Scientist: A tryptophan sits on a helix of our target, ribonuclease P protein component 2 from an unclassified Candidatus Nanohaloarchaea, facing a nanobody binder. Both chains are numbered sequentially.

Target: MKPLPPSIREKKRYLKFKVHAERDVEFGEIADAIWNSSLNYLGSKKTGEANHWLIKNQFDKDRQTGIIKVERSLLDDFRSSIALIDEIGDKNGFIEIQRVSGSIKKLKNDS

Starting nanobody: EVQLVESGGGVVQPGGSLRLSCVASRISISGDIMAWYRQTPGNQRDWLATILASGSTVYADSVKGRFTVSRDNAKNTVYLQMNSLRPEDTALYYCRDNAYDYWGQGTLVTVSS

Predicted complex (target, then binder):
């Protein structure tokens, strides 16, 4: 039996994001905002199932962009929790999801 | 080269306590989000606890009030204090560095009467 294409059978998704805030924010501030929003809007069970990871070596502090890995089955719920963020590091700010892919390589090539 | 090494697992009776350690080498975990997971045969890894970059801690409902995650940056180590252990806590326990998607080999915890 031929396996499904990688993009369909991949259990992970990667989200390319950009932070829009009153000042440049640090990696930890973004990471905490994402975790707290996920817990607040999805609860512990879905947050655990989403298994999201903010990838440190993909964070560009000058551009305020980065990549998050998340379980495919929780992608839509997780995106909703991101969309509700309106403060980062105690400043007004939000996170724009620019692109979603099953391949992190496709996202690394975006500038 | 980069390693996360879990330790502190063992056999304990219900109601007992264990403290797991996760020592990182060749990377600094300071400022990283670190998390603990566990896995039983035939199942996905379950998220248990996370220590955030800020130092704040968050827990899955199944372990809240019984487990405590903490970090010692000077020792490059994350801990999981497990109290009031139950037979359903029997599993292979893993730590994960969120920044690098690294996992250790795990440490086995067995809770049996």
């Amino acid at each position: 039996m031929k396996p499904l294409p990688p993009s369909i059978r991949e259990k992970k998704r990667y989200l390319k994001f950009k932070v829009h805030a009153e000042r440049d924010v640090e990696f930890g501030e973004i990471a905490d905002a994402i975790w707290n929003s996920s817990l607040n809007y999805l609860g512990s069970k879905k947050t655990g199932e989403a298994n999201h990871w903010l990838i440190k070596n993909q964070f560009d502090k000058d551009r305020q962009t980065g990549i998050i890995k998340v379980e495919r089955s929780l992608l839509d719920d997780f995106r909703s929790s991101i969309a509700l963020i309106d403060e980062i590091g105690d400043k007004n700010g939000f996170i724009e999801i620019q692109r979603v892919s099953g391949s992190i390589k496709k996202l690394k090539n975006d500038s | 080269e980069v390693q996360l090494v879990e330790s502190g697992g063992g056999v304990v009776q219900p109601g007992g306590s264990l403290r797991l350690s996760c020592v990182a080498s060749r990377i600094s975990i300071s400022g990283d989000i670190m998390a603990w997971y566990r896995q039983t045969p035939g199942n996905q890894r379950d998220w248990l606890a996370t220590i955030l970059a800020s130092g704040s801690t968050v827990y899955a409902d199944s372990v809240k009030g019984r487990f405590t995650v903490s970090r010692d940056n000077a020792k490059n180590t994350v801990y999981l204090q497990m109290n009031s252990l139950r037979p359903e806590d029997t599993a292979l326990y893993y730590c994960r560095d969120n920044a690098y998607d690294y996992w250790g080999q795990g440490t086995l915890v067995t809770v049996s009467s």

Colleague: That tryptophan is the target's W35, and its W53 lies in a loop. All structures and binding effects here are computational predictions, not measurements.

Scientist: Does the nanobody mutation N98→V, in CDR3, impair binding?

Colleague: Yes, predicted binding is severely impaired. N98 rests against target W53, whereas the valine candidate has no reliable pose. Branching near the backbone may distort CDR3.

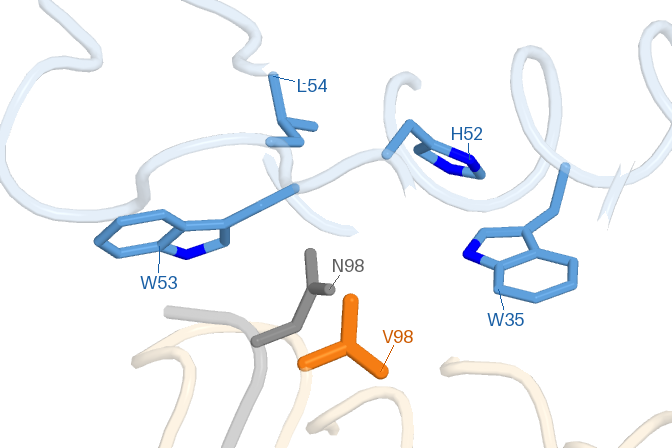
N98→V near target W35, H52, W53 and L54, with old side chains gray, new ones orange and target residues blue. The close-ups each come from a single predicted structure, whose polar contacts are dashed; the discussion ignores those that don't recur across predictions.

Scientist: How does L52→Q, in CDR2, affect the favourability of binding?

Colleague: It is essentially unaffected in the model. Leucine touches target D32 and W35. Glutamine keeps D32 and trades W35 for a hydrogen bond to target N36, apparently an even exchange. Leucine stays.

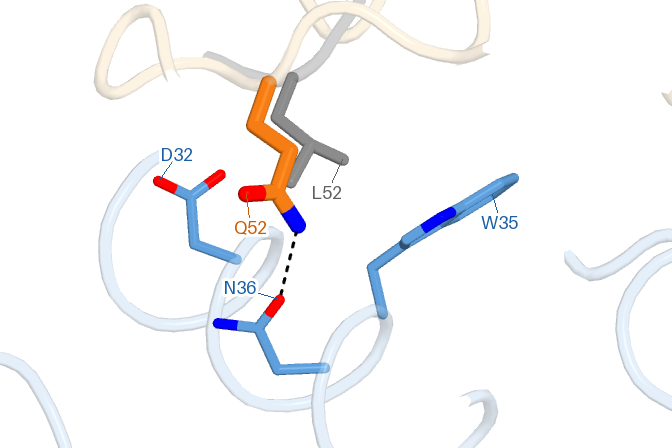
L52→Q beside target D32, W35 and N36.

Scientist: Would I33→D with D101→F bind better or worse than the working design?

Colleague: Far worse, by prediction, with no dependable pose. CDR1's I33 lies against target A31 and W35, while CDR3's D101 forms a salt bridge with target K69. Burying a charge at 33 could be costly, but neither mutation is isolated.

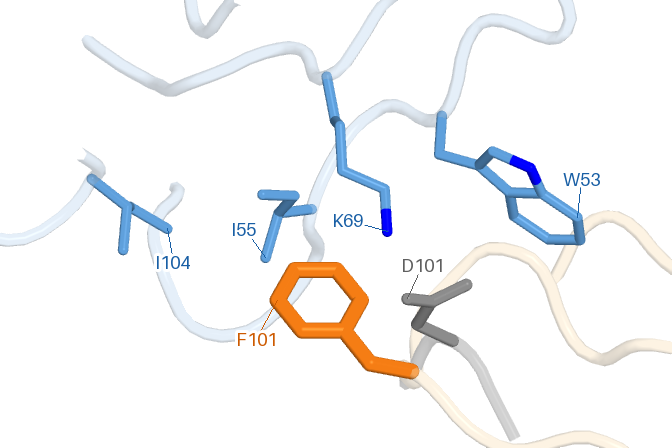
D101→F, laid onto the earlier pose, near target W53, I55, K69 and I104.

Scientist: What consequence does S54→Y have?

Colleague: Practically none is predicted. This CDR2 serine hydrogen-bonds to target D32 through backbone and side chain. Tyrosine keeps the backbone bond and leans on target G28, E29 and D32, while binder L52 loses touch with D32. The changes seem to cancel, and serine remains.

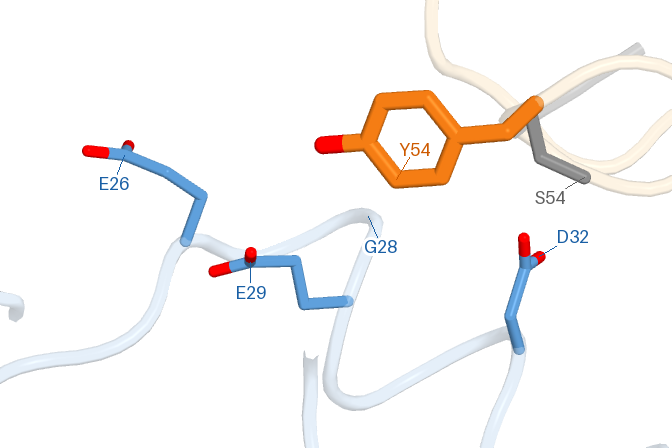
S54→Y beside target E26, G28, E29 and D32.

Scientist: Does D101→P impair binding?

Colleague: No, it improves predicted binding. The salt bridge to target K69 gives way to proline nestling against target W53. Binder W103 also reaches W53, and binder N98 gains contact with target W35 and a backbone hydrogen bond with target L54. Proline may stiffen CDR3 in a useful shape. This becomes the working design.

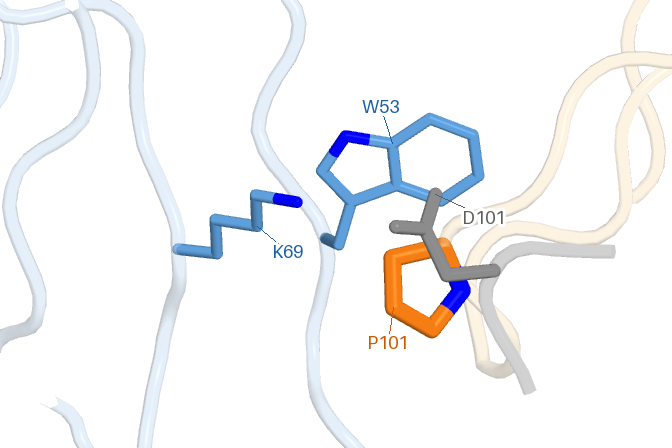
D101→P near target W53 and K69.

Scientist: How do D97→Y and Y102→T together affect favourability?

Colleague: It drops sharply in the model, leaving no convincing pose. Both original CDR3 residues only graze target W53, so their contacts don't explain the loss.

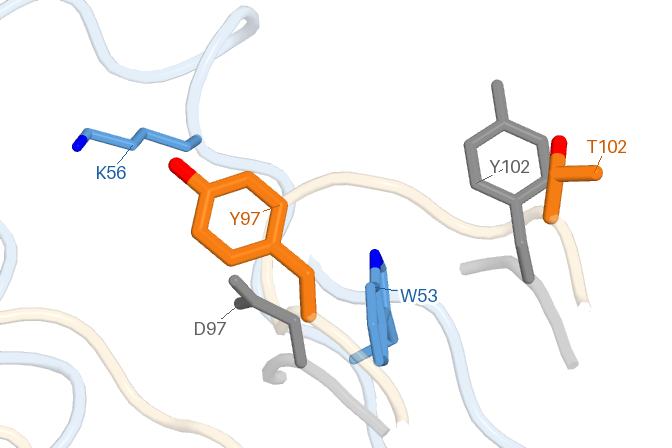
D97→Y and Y102→T with target W53 and K56.

Scientist: Would R96→M with N98→M bind better or worse?

Colleague: Much worse, the prediction says, and the pose is uncertain. CDR3's R96 hydrogen-bonds to target N51 and the H52 backbone and lies against W53, while N98 meets target W35 and L54. Methionine cannot replace arginine's hydrogen bonds, though either mutation could be responsible.

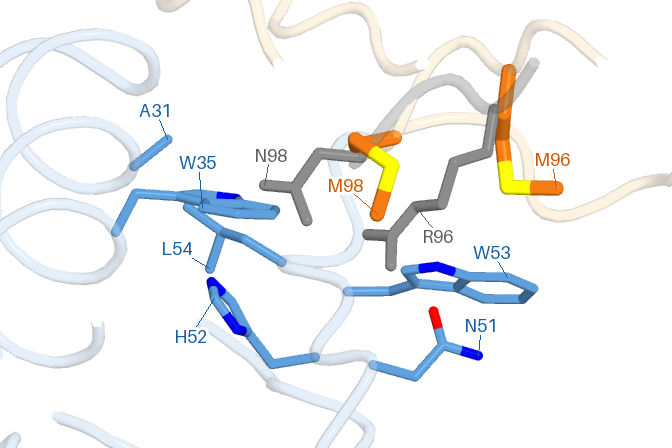
R96→M and N98→M amid target A31, W35, N51, H52, W53 and L54.

Scientist: What follows from T50→I with P101→L?

Colleague: Predicted binding becomes far weaker, without a trustworthy pose. CDR2's T50 touches target W35, and P101 touches target W53. Larger side chains might crowd the tryptophans, or CDR3 might lose rigidity. The pair cannot tell us which.

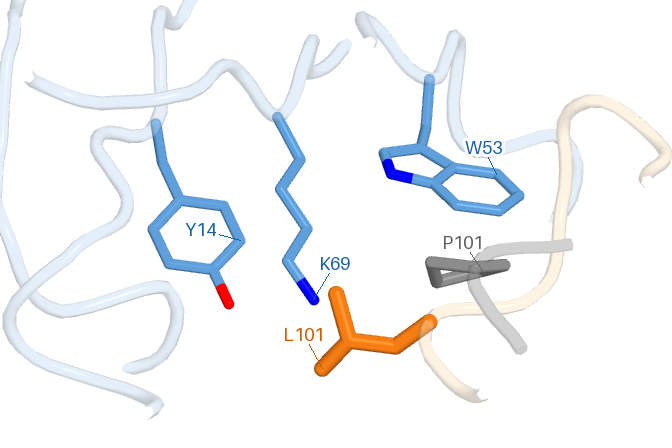
P101→L, laid onto the earlier pose, near target Y14, W53 and K69.

Scientist: Does D97→E impair binding?

Colleague: Yes, heavily, in the prediction, and no clear pose emerges. Aspartate scarcely reaches target W53, and glutamate keeps its charge. The shorter side chain may support CDR3's own shape.

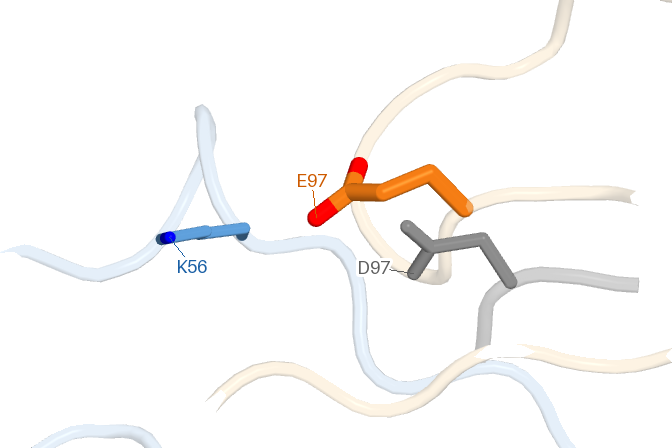
D97→E with target K56.

Scientist: How does Y102→R affect favourability?

Colleague: Computed favourability falls steeply. Either residue only brushes target W53, but binder N98 loses target W35, and binder A99 and Y100 lose contacts with target K56. Arginine seems to unsettle the loop indirectly. The working design still carries only D101→P.

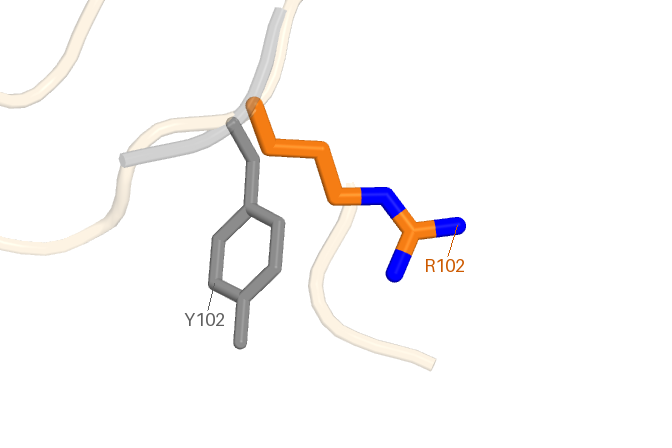
Close-up of Y102→R, with no target residue near enough to draw.

Scientist: Would I33→V bind better or worse?

Colleague: Far better, as modelled. Valine keeps isoleucine's contacts with target A31 and W35. Binder A35 now touches W35, binder T50 hydrogen-bonds to it, and binder R96 gains a bond to the target's N51 backbone. Trimming a carbon plausibly lets the surfaces settle closer. Valine joins the working design.

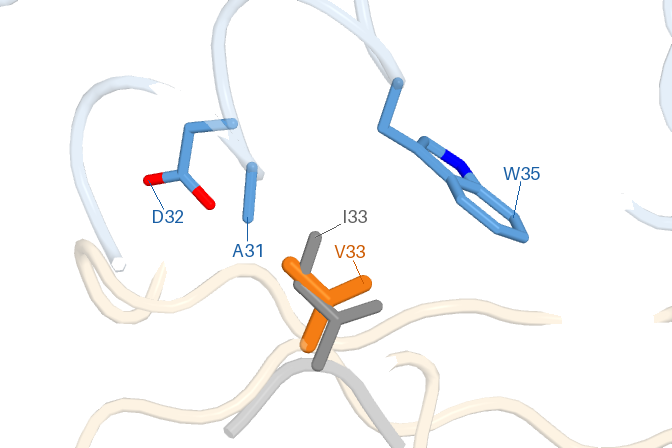
I33→V beside target A31, D32 and W35.

Scientist: What consequence does S28→T have?

Colleague: Expected binding is about unchanged. Serine and threonine alike barely reach target K56 from this edge of CDR1, so serine is retained.

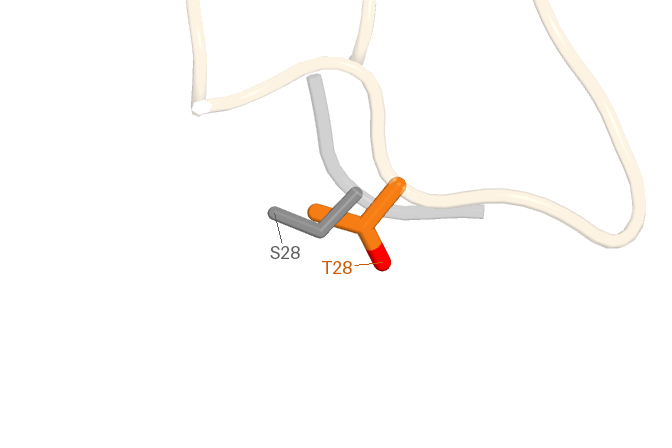
Close-up of S28→T, with no target residue near enough to draw.

Scientist: Does S28→T combined with P101→D impair binding?

Colleague: Yes, predicted binding is impaired. T28 makes no lasting target contact, and aspartate, like proline, touches target W53. Binder N98 and A99 gain backbone hydrogen bonds to W53, but binder V33 loses target A31, binder A35 loses target W35, and T50's hydrogen bond to W35 goes. Since S28→T alone is neutral, removing proline is the likely cause.

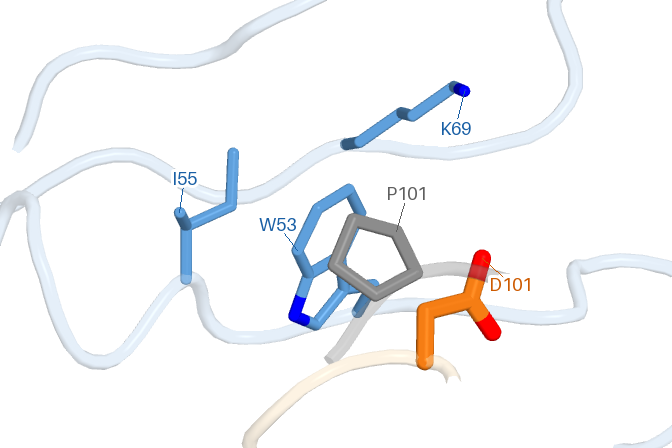
P101→D near target W53, I55 and K69.

Scientist: How do L52→A and R96→N affect favourability?

Colleague: It goes down greatly in the model, with no settled pose. Both shorten side chains that make contacts, L52 with target D32 and W35, and R96 with target N51, H52 and W53. Lost reach is plausible at either position.

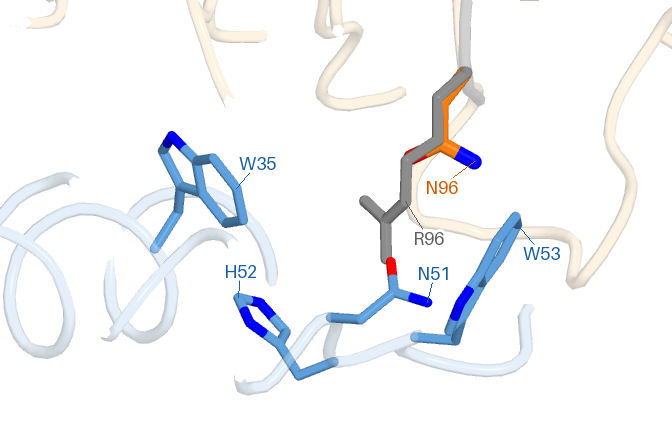
R96→N near target W35, N51, H52 and W53.

Scientist: Would R96→K with Y102→T bind better or worse?

Colleague: Better, by prediction. Lysine keeps arginine's contacts with target N51, H52 and W53, except the bond to N51's backbone. Threonine, like tyrosine, only skims W53. Binder N98 gains a hydrogen bond to target W35 as T50 loses its own, and P101 reaches target I55. Neither mutation can be credited alone, and both enter the working design.

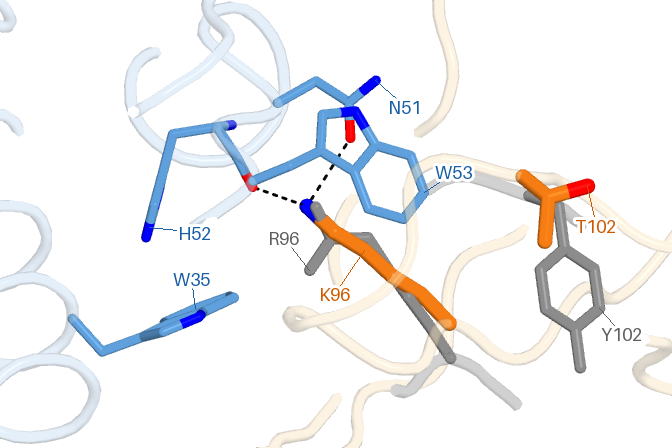
R96→K and Y102→T with target W35, N51, H52 and W53.

Scientist: What does L52→K do to binding?

Colleague: Modelled binding becomes much weaker. Lysine keeps target D32 and swaps W35 for a hydrogen bond to target N36, while binder A35 also loses W35. Glutamine makes the same swap harmlessly in an earlier design, so lysine's charge or length may be the problem. Leucine stays.

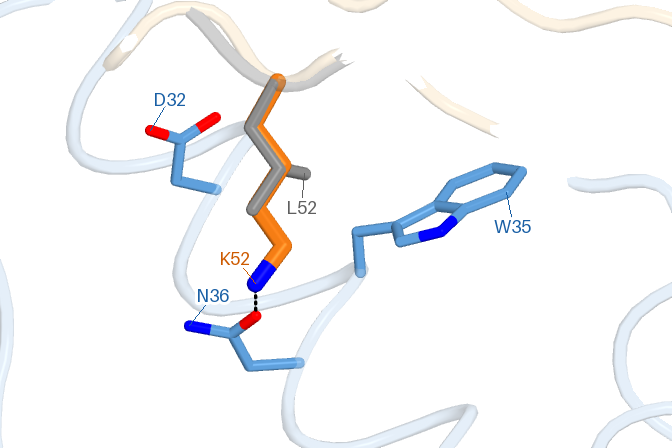
L52→K beside target D32, W35 and N36.

Scientist: Which design is best overall?

Colleague: The one carrying I33→V, R96→K, D101→P and Y102→T. It has a confidently modelled interface and is predicted to bind far better than the start.

Final nanobody: EVQLVESGGGVVQPGGSLRLSCVASRISISGDVMAWYRQTPGNQRDWLATILASGSTVYADSVKGRFTVSRDNAKNTVYLQMNSLRPEDTALYYCKDNAYPTWGQGTLVTVSS

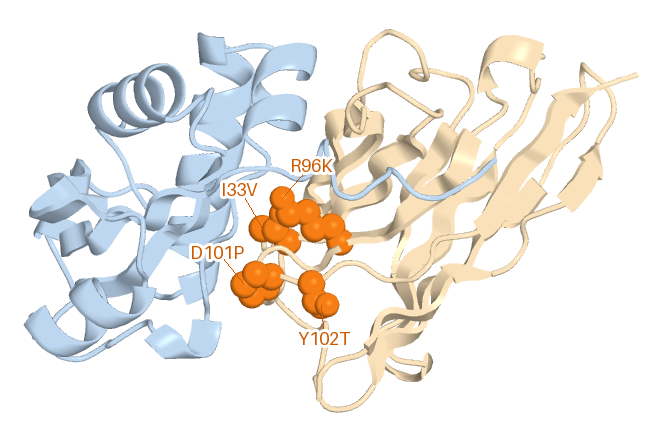
The final complex, with the target pale blue, the binder pale orange and side chains that differ from the start as orange spheres.

Scientist: So what does this target want?

Colleague: The predictions favor a close fit around its tryptophans. Target W35 is enclosed by binder V33, A35, W47, T50, L52 and N98, with compact valine preferred at 33 and uncharged leucine or glutamine acceptable at 52. Target W53 is met by binder K96, P101 and W103. Position 101 favors proline over aspartate, and 96 suits a long, positive hydrogen-bond donor reaching target N51 and H52. Around these, the backbones of binder A53 and S54 bond to target D32, and binder D32 pairs with target K56.

Binder positions 28 and 54 tolerate the changes tried. The predictions argue against lysine at 52, glutamate at 97, valine at 98 and arginine at 102, so even CDR3 residues that scarcely touch the target need care.